# Nanobody variants against a BrnT family toxin

Target, a BrnT family toxin: MIVFDPDKDAANIAKHGVSLSRAGDMQMDEALIEVDDRFDYGEPRWIAYGELDERLHVLAFTLRGGSVRAISLRKANDREQRYVEDQRRVGSADRALSRRR

Starting nanobody (numbered sequentially, not by an antibody scheme): DVQLVESGGGLVQAGGSLRLSCAASGFTFGDYLMYWGRQAPGKGREWVSGISPHRGSIAYASSVKGRFTISRDNAKNTLYLQMNNLKPEDTALYYCARVNLSLLIIGYWGQGTQVTVSS

Modelled complex:
């Protein structure tokens, strides 16, 4: 079950048109996971780039109190889509090389 | 069955170092975000450090950044935490955990290994 602050959910809907509850529907199997180090949040923040409704989305989340907590969720912009496509090419090549051994 | 077993804890003097290990079995270790947490007596659980799948991004709690180093060896199904310049406030039960991002839960964690830092 996804955990989130109701006030942040309302703000996310107002700003991005997406409920934070939709994070549970994101396809995480192939998601690119990175740390969000843009600010000192006092706790780690993570970014997942994953598919939702056939469109790449960006989920910000934390690991708090034994649960995954969603912070924001939005459609990826064009730069992020290209970035993820590039990273997937590198990751696939690395996995292929590892399996040859 | 999923199993996580921590080791490497002990008693150490302030300023010292320890290396914790978390042996994982029962799942494809490299596909999961893994993390170290700790629990000091009388306190709630505190996250310490996490590492994304396949040697990806790494995050640290600000209280340990620069002193602790998380790593993983996917070939050995083992998660590590190198702890340097230990302080008495680092005294806690340290545990590793597997994050299931498809279910958005921290579904499994180990029993923990005790770290005690004396002044």
């Amino acid at each position: 079950m996804i955990v989130f602050d109701p006030d942040k959910d309302a703000a996310n809907i107002a700003k991005h048109g997406v409920s934070l509850s939709r994070a549970g529907d994101m396809q995480m199997d192939e998601a690119l996971i990175e740390v969000d180090d843009r600010f000192d949040y006092g706790e780690p923040r993570w970014i997942a780039y994953g598919e939702l409704d056939e469109r790449l989305h960006v989920l910000a989340f934390t690991l708090r109190g034994g649960s995954v907590r969603a912070i924001s969720l939005r459609k990826a912009n064009d730069r992020e889509q290209r970035y993820v496509e590039d990273q997937r090419r590198v990751g696939s090549a690395d996995r292929a090389l590892s399996r040859r051994r | 069955d999923v199993q996580l077993v921590e080791s490497g804890g002990g008693l150490v003097q302030a300023g010292g170092s320890l290396r914790l290990s978390c042996a994982a079995s029962g799942f494809t270790f490299g596909d999961y975000l893994m993390y170290w947490g700790r629990q000091a007596p009388g306190k709630g659980r505190e996250w310490v450090s996490g590492i994304s799948p396949h040697r990806g991004s790494i995050a640290y709690a600000s209280s340990v950044k620069g002193r602790f180093t998380i790593s993983r060896d996917n070939a050995k199904n083992t998660l590590y935490l190198q702890m340097n310049n230990l302080k008495p406030e680092d005294t806690a039960l340290y545990y590793c955990a597997r994050v299931n991002l498809s279910l958005l839960i921290i579904g499994y964690w180990g029993q923990g290994t005790q770290v005690t830092v004396s002044s």

All structures and outcomes described here are computed predictions that have not been verified by measurement.

(1) The replacement p.Ser102Asn alters a CDR3 serine that hydrogen-bonds to target Asp29. In this variant the predicted interaction is preserved, and the starting design remains the best so far. Asparagine keeps the hydrogen bond and also rests against target Met28, suggesting that either small polar side chain serves.

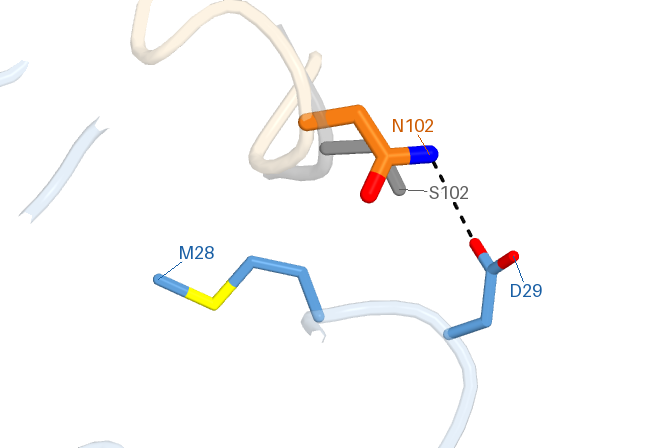
Binder p.Ser102Asn, with the old side chain in gray, the new one in orange, and target Met28 and Asp29 in blue. Throughout, dashed lines are the polar contacts of just the one model drawn; the text follows the consensus of the predictions, so the two can differ.

(2) In CDR2, p.Ser57Gly removes a serine that lies against target Glu34 and Val35 and hydrogen-bonds to the Val35 backbone. The predicted effect is neutral, and the replacement is not kept. Glycine only grazes target Val35 and Trp46, but binder Gly56 gains a backbone-to-backbone hydrogen bond with Val35, which may compensate.

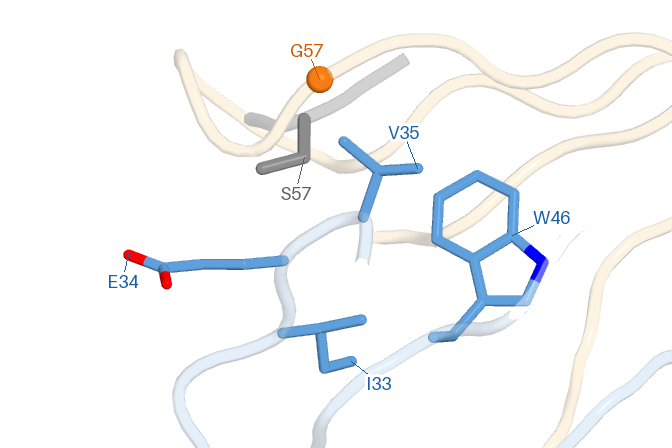
Binder p.Ser57Gly with target Ile33, Glu34, Val35 and Trp46.

(3) The replacement p.Leu101Glu changes a CDR3 leucine that sits against target Met28, Ile33 and Phe61. This binder is predicted to underperform the best design so far and is set aside. No reliable pose emerges, but a carboxylate is probably costly to bury among these nonpolar side chains.

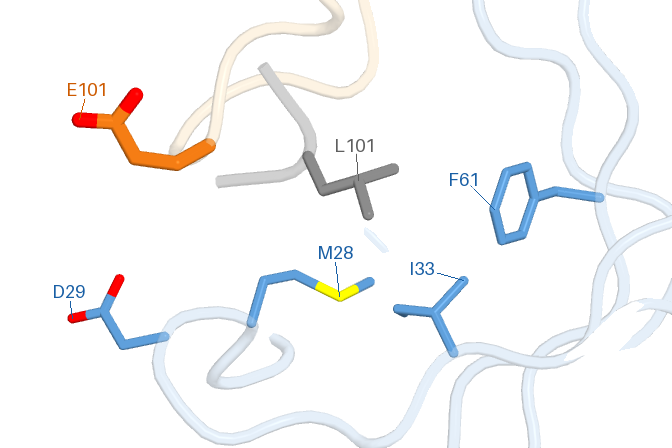
Binder p.Leu101Glu, laid onto the earlier design's pose, with target Met28, Asp29, Ile33 and Phe61.

(4) With p.Leu101Lys, the same leucine, next to target Met28, Ile33 and Phe61, becomes basic. All told, the variant is expected to bind more weakly, and leucine stays. Its placement is uncertain, but the loss with either charge suggests that this patch needs a hydrophobic partner.

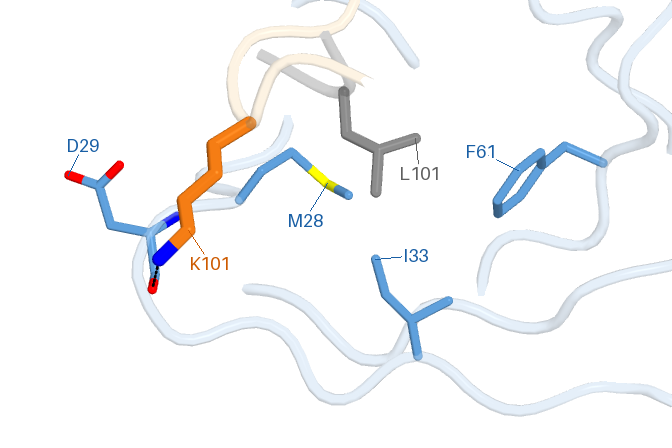
Binder p.Leu101Lys with target Met28, Asp29, Ile33 and Phe61.

(5) In CDR1, p.Leu33Trp enlarges a residue that contacts target Trp46 and Phe61. Following this replacement, the target is predicted to be bound far worse than by the best design so far, which stands. The complex cannot be modelled with confidence; the indole may be too large for the space beside the target's aromatic rings.

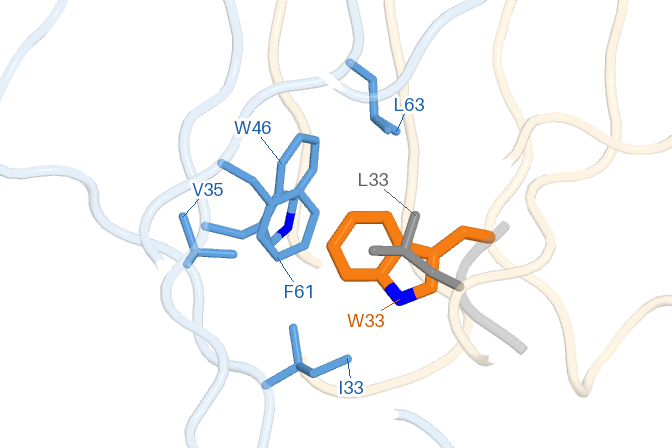
Binder p.Leu33Trp with target Ile33, Val35, Trp46, Phe61 and Leu63.

(6) The replacement p.Val99Phe puts a ring where a CDR3 valine meets target Leu63. In this variant the computed interaction is weakened, so valine is retained. There is no dependable structure to inspect, but since both residues are hydrophobic, size or shape is the likelier cause.

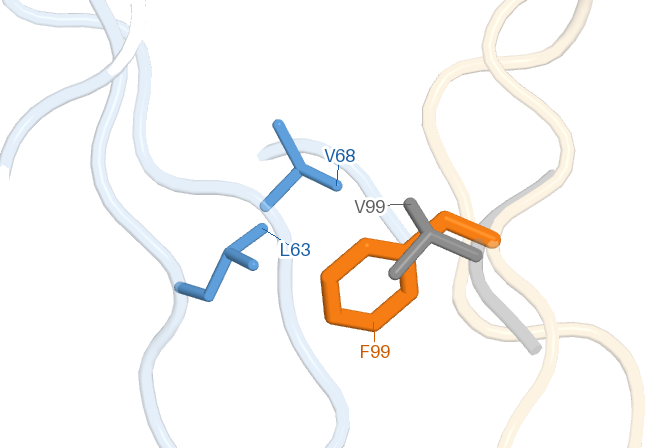
Binder p.Val99Phe with target Leu63 and Val68.

(7) Also in CDR3, p.Leu103Phe changes a leucine that only brushes target Met1. It has no appreciable effect on predicted binding and is not adopted. Phenylalanine stays just as peripheral, which may explain the tolerance, although binder Leu104 gains contact with target Leu59.

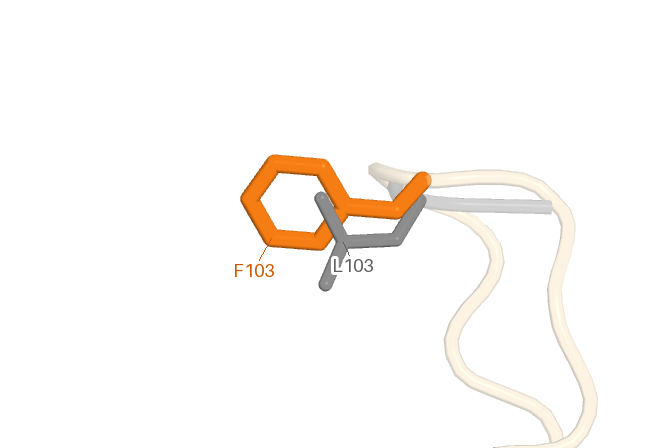
Binder p.Leu103Phe, with no target residue near enough to be drawn.

(8) The replacement p.Ser52Asn alters a CDR2 serine that rests on target Ile33 and hydrogen-bonds to its backbone. The resulting binder falls short of the best design so far in predicted binding and is dropped. Its pose is unresolved; the longer amide may not fit where the short hydroxyl reaches the backbone.

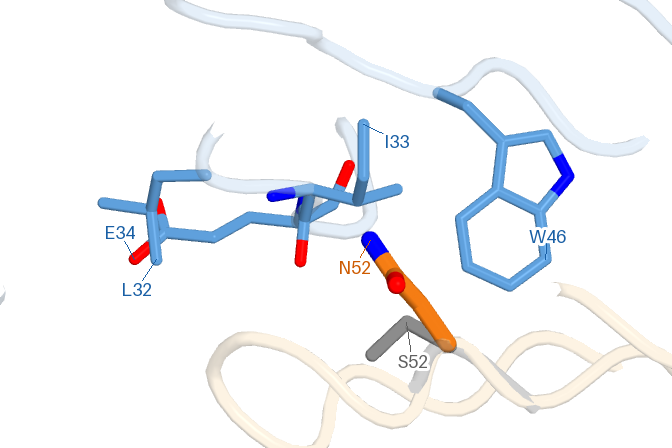
Binder p.Ser52Asn, laid onto the earlier design's pose, with target Leu32, Ile33, Glu34 and Trp46.

(9) With p.Ser52Arg, the serine bonded to the backbone of target Ile33 becomes long and positively charged. Overall, the variant is predicted to bind far more weakly, and serine stays. No trustworthy pose is obtained, but a penalty that grows from asparagine to arginine is consistent with a cramped site.

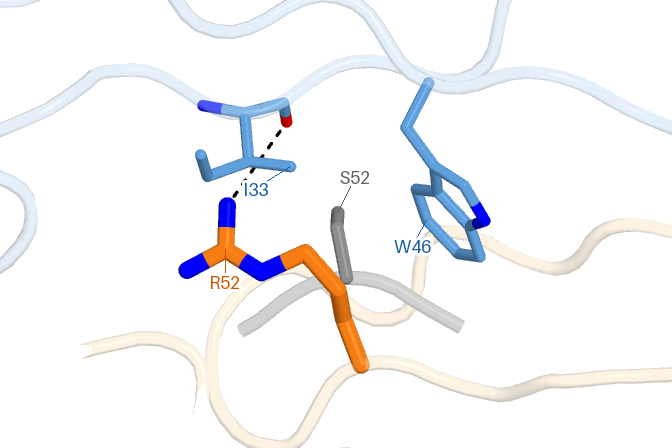
Binder p.Ser52Arg with target Ile33 and Trp46.

(10) The replacement p.Leu33Asn exchanges the CDR1 leucine against target Trp46 and Phe61 for a polar residue of similar size. After this change, the target is expected to be bound much less well, and the variant is discarded. Its contacts cannot be assigned, but an amide is presumably a poor substitute for hydrocarbon against these rings.

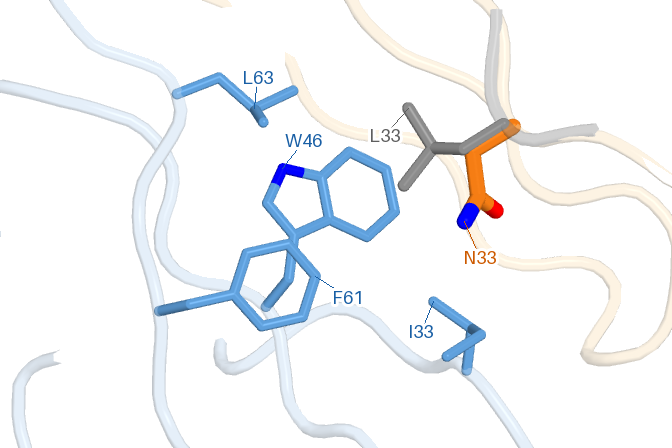
Binder p.Leu33Asn, laid onto the earlier design's pose, with target Ile33, Trp46, Phe61 and Leu63.

(11) With p.Leu33Thr, a shorter, β-branched residue takes the leucine's place at target Trp46 and Phe61. The modelled interaction is greatly weakened, so leucine remains. The binding geometry is again uncertain, but tryptophan, asparagine and threonine together imply that the site needs both leucine's dimensions and its nonpolar character.

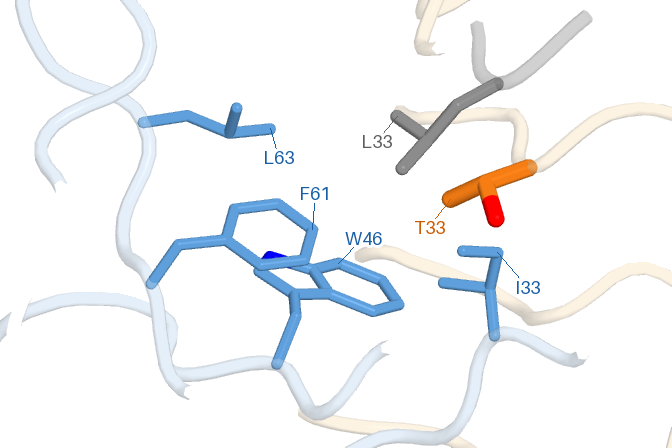
Binder p.Leu33Thr with target Ile33, Trp46, Phe61 and Leu63.

(12) In CDR3, p.Ile105Leu moves the branch point of a side chain in light contact with target Met1 and Val68. The predicted effect is negligible, and isoleucine is kept. Leucine skims the same residues, probably too loosely for branching to matter.

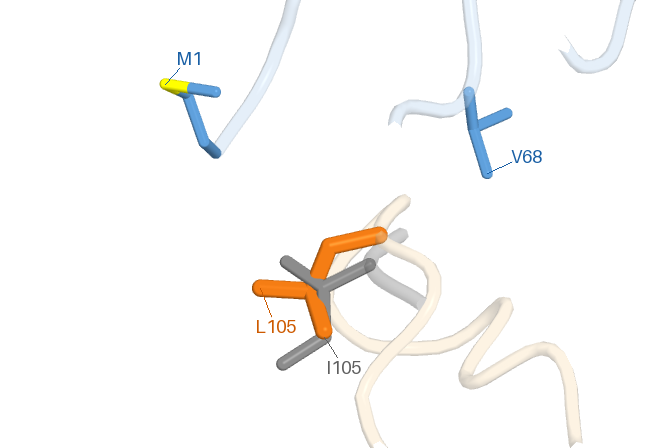
Binder p.Ile105Leu with target Met1 and Val68.

(13) The replacement p.Ser57Val changes the CDR2 serine that touches target Glu34 and Val35 and bonds to the Val35 backbone. This binder is predicted to outperform the best design so far and takes its place. Valine loses the hydrogen bond but keeps the packing. Binder Arg55 gains a hydrogen bond to the backbone of target Ile33 and a salt bridge with target Glu34, while binder Trp47 gains contact with target Leu63. The benefit may thus come from how the loop settles along the target strand.

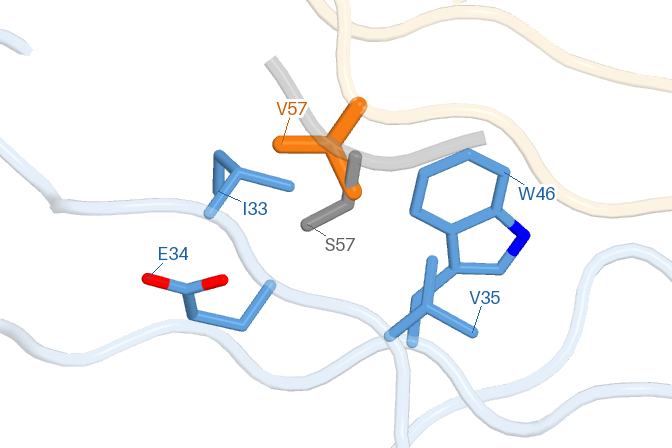
Binder p.Ser57Val with target Ile33, Glu34, Val35 and Trp46.

(14) In the binder now carrying Val57, p.His54Tyr alters a CDR2 histidine lying against target Arg95. On balance, the variant is expected to bind no differently and is not carried forward. Tyrosine meets the same arginine, so either ring appears adequate.

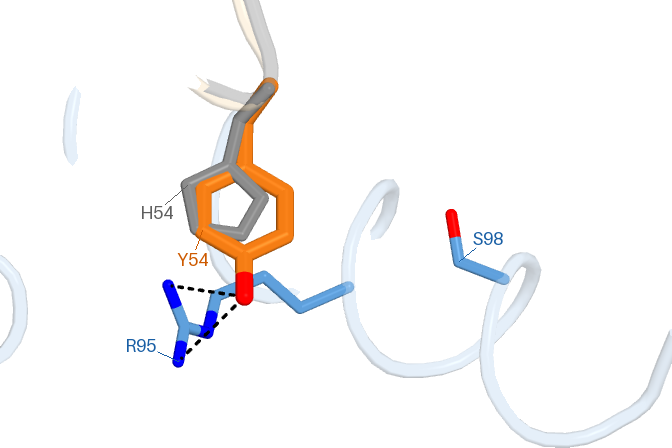
Binder p.His54Tyr with target Arg95 and Ser98.

(15) The replacement p.Ala59Tyr enlarges a CDR2 alanine that contacts target Val35, Pro44 and Trp46. Following it, the target is predicted to be bound far worse than by the best design so far, and alanine stays. No reliable arrangement is found; a recess that suits a methyl group probably cannot hold a phenol ring.

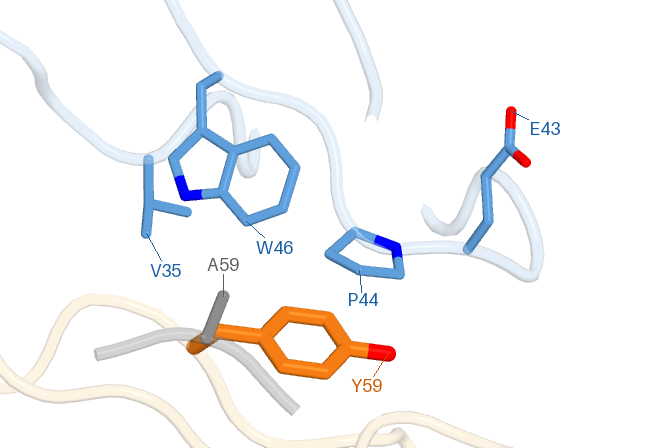
Binder p.Ala59Tyr with target Val35, Glu43, Pro44 and Trp46.

(16) Made this time alongside binder Val57, p.Ser102Asn changes the CDR3 serine bonded to target Asp29. The predicted interaction is maintained, and the replacement is not adopted. Asparagine keeps that bond, rests on target Met28 and hydrogen-bonds to the backbone of both residues. These added contacts bring no evident benefit.

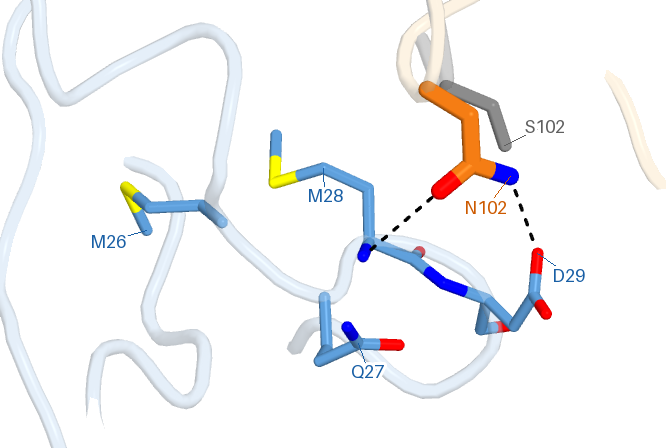
Binder p.Ser102Asn with target Met26, Gln27, Met28 and Asp29.

(17) With p.Ser102Gly, the same partner of target Asp29 loses its side chain. The computed effect on binding is neutral, and serine is retained. Glycine lacks the hydrogen bond and scarcely reaches target Met28, which suggests that polar bonds here add little, perhaps because water competes for them.

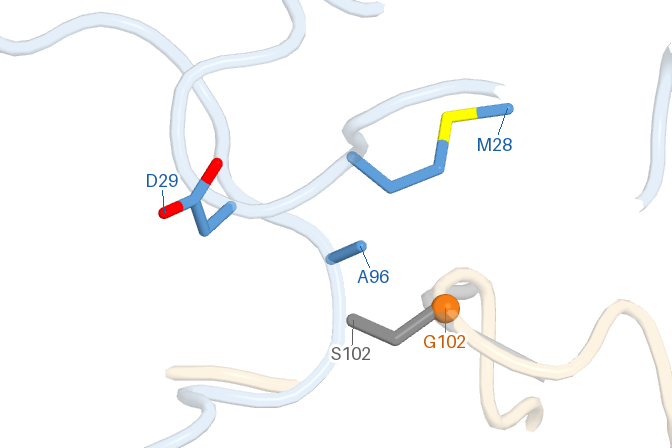
Binder p.Ser102Gly with target Met28, Asp29 and Ala96.

(18) The replacement p.Gly107Asp adds an acidic side chain at a CDR3 position with no persistent target contact. This binder surpasses the best design so far in predicted binding, and Asp107 is carried forward with Val57. Aspartate makes no lasting contact either, so the contacts do not explain the gain. Reduced loop flexibility is one possibility.

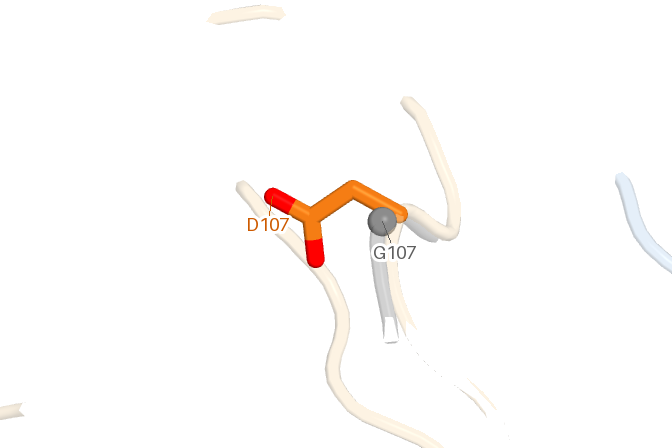
Binder p.Gly107Asp, with no target residue near enough to be drawn.

(19) In CDR2, p.Val57Lys exchanges the valine against target Glu34 and Val35 for a long, basic residue. All told, the variant is predicted to bind more strongly and is kept. Lysine trades that packing for a salt bridge with Glu34. Binder Tyr35 gains contact with target Pro44 and a hydrogen bond to target Trp46, while binder Trp47 loses its packing against both. Binder Leu33 regains the contact with target Phe61 seen in the starting design. Charge pairing plausibly contributes, though these shifts may share in the effect.

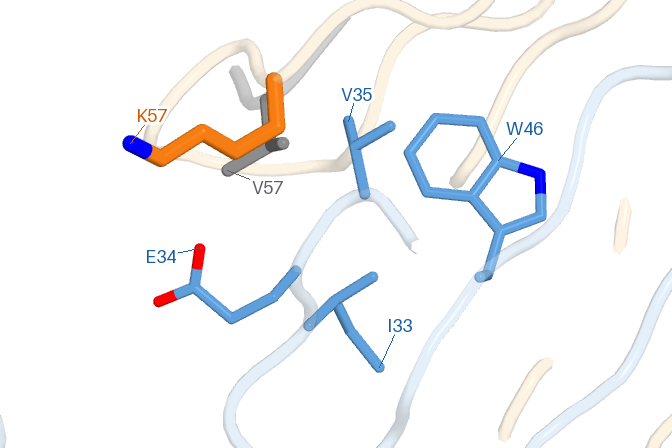
Binder p.Val57Lys with target Ile33, Glu34, Val35 and Trp46.

The best design overall carries p.Ser57Lys and p.Gly107Asp relative to the starting nanobody. It is predicted to bind far better than the start, and its interface is modelled with confidence.

Final design: DVQLVESGGGLVQAGGSLRLSCAASGFTFGDYLMYWGRQAPGKGREWVSGISPHRGKIAYASSVKGRFTISRDNAKNTLYLQMNNLKPEDTALYYCARVNLSLLIIDYWGQGTQVTVSS

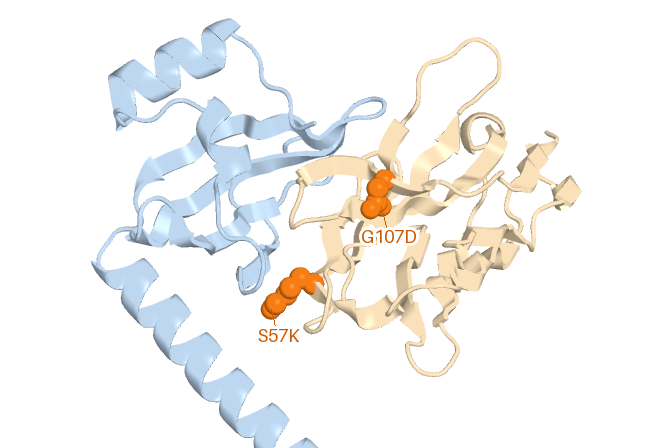
The whole final complex, with the target in pale blue, the binder in pale orange and the side chains that differ from the start as orange spheres.

Against this target, the predictions favor a core of closely fitted nonpolar side chains. Binder Leu33 lies on target Trp46 and Phe61, binder Leu101 on target Met28, Ile33 and Phe61, and binder Val99 on target Leu63. Small residues are preferred where CDR2 approaches the target strands, with serine at binder position 52 and alanine at 59. Binder Tyr35, Trp47, Leu104 and Ile106 extend the modelled interface, although no variant tests them.

Around that core, the predictions favor positive charge facing target Glu34, supplied by binder Lys57 alongside Arg55, and aspartate over glycine at binder position 107, for reasons that remain unclear. Binder positions 54, 102, 103 and 105 tolerate the replacements tried without gaining from them. The changes to avoid in the binder are charge at 101, an aromatic ring at 99 and, above all, bulk at 52 or 59 and a polar or oversized residue at 33.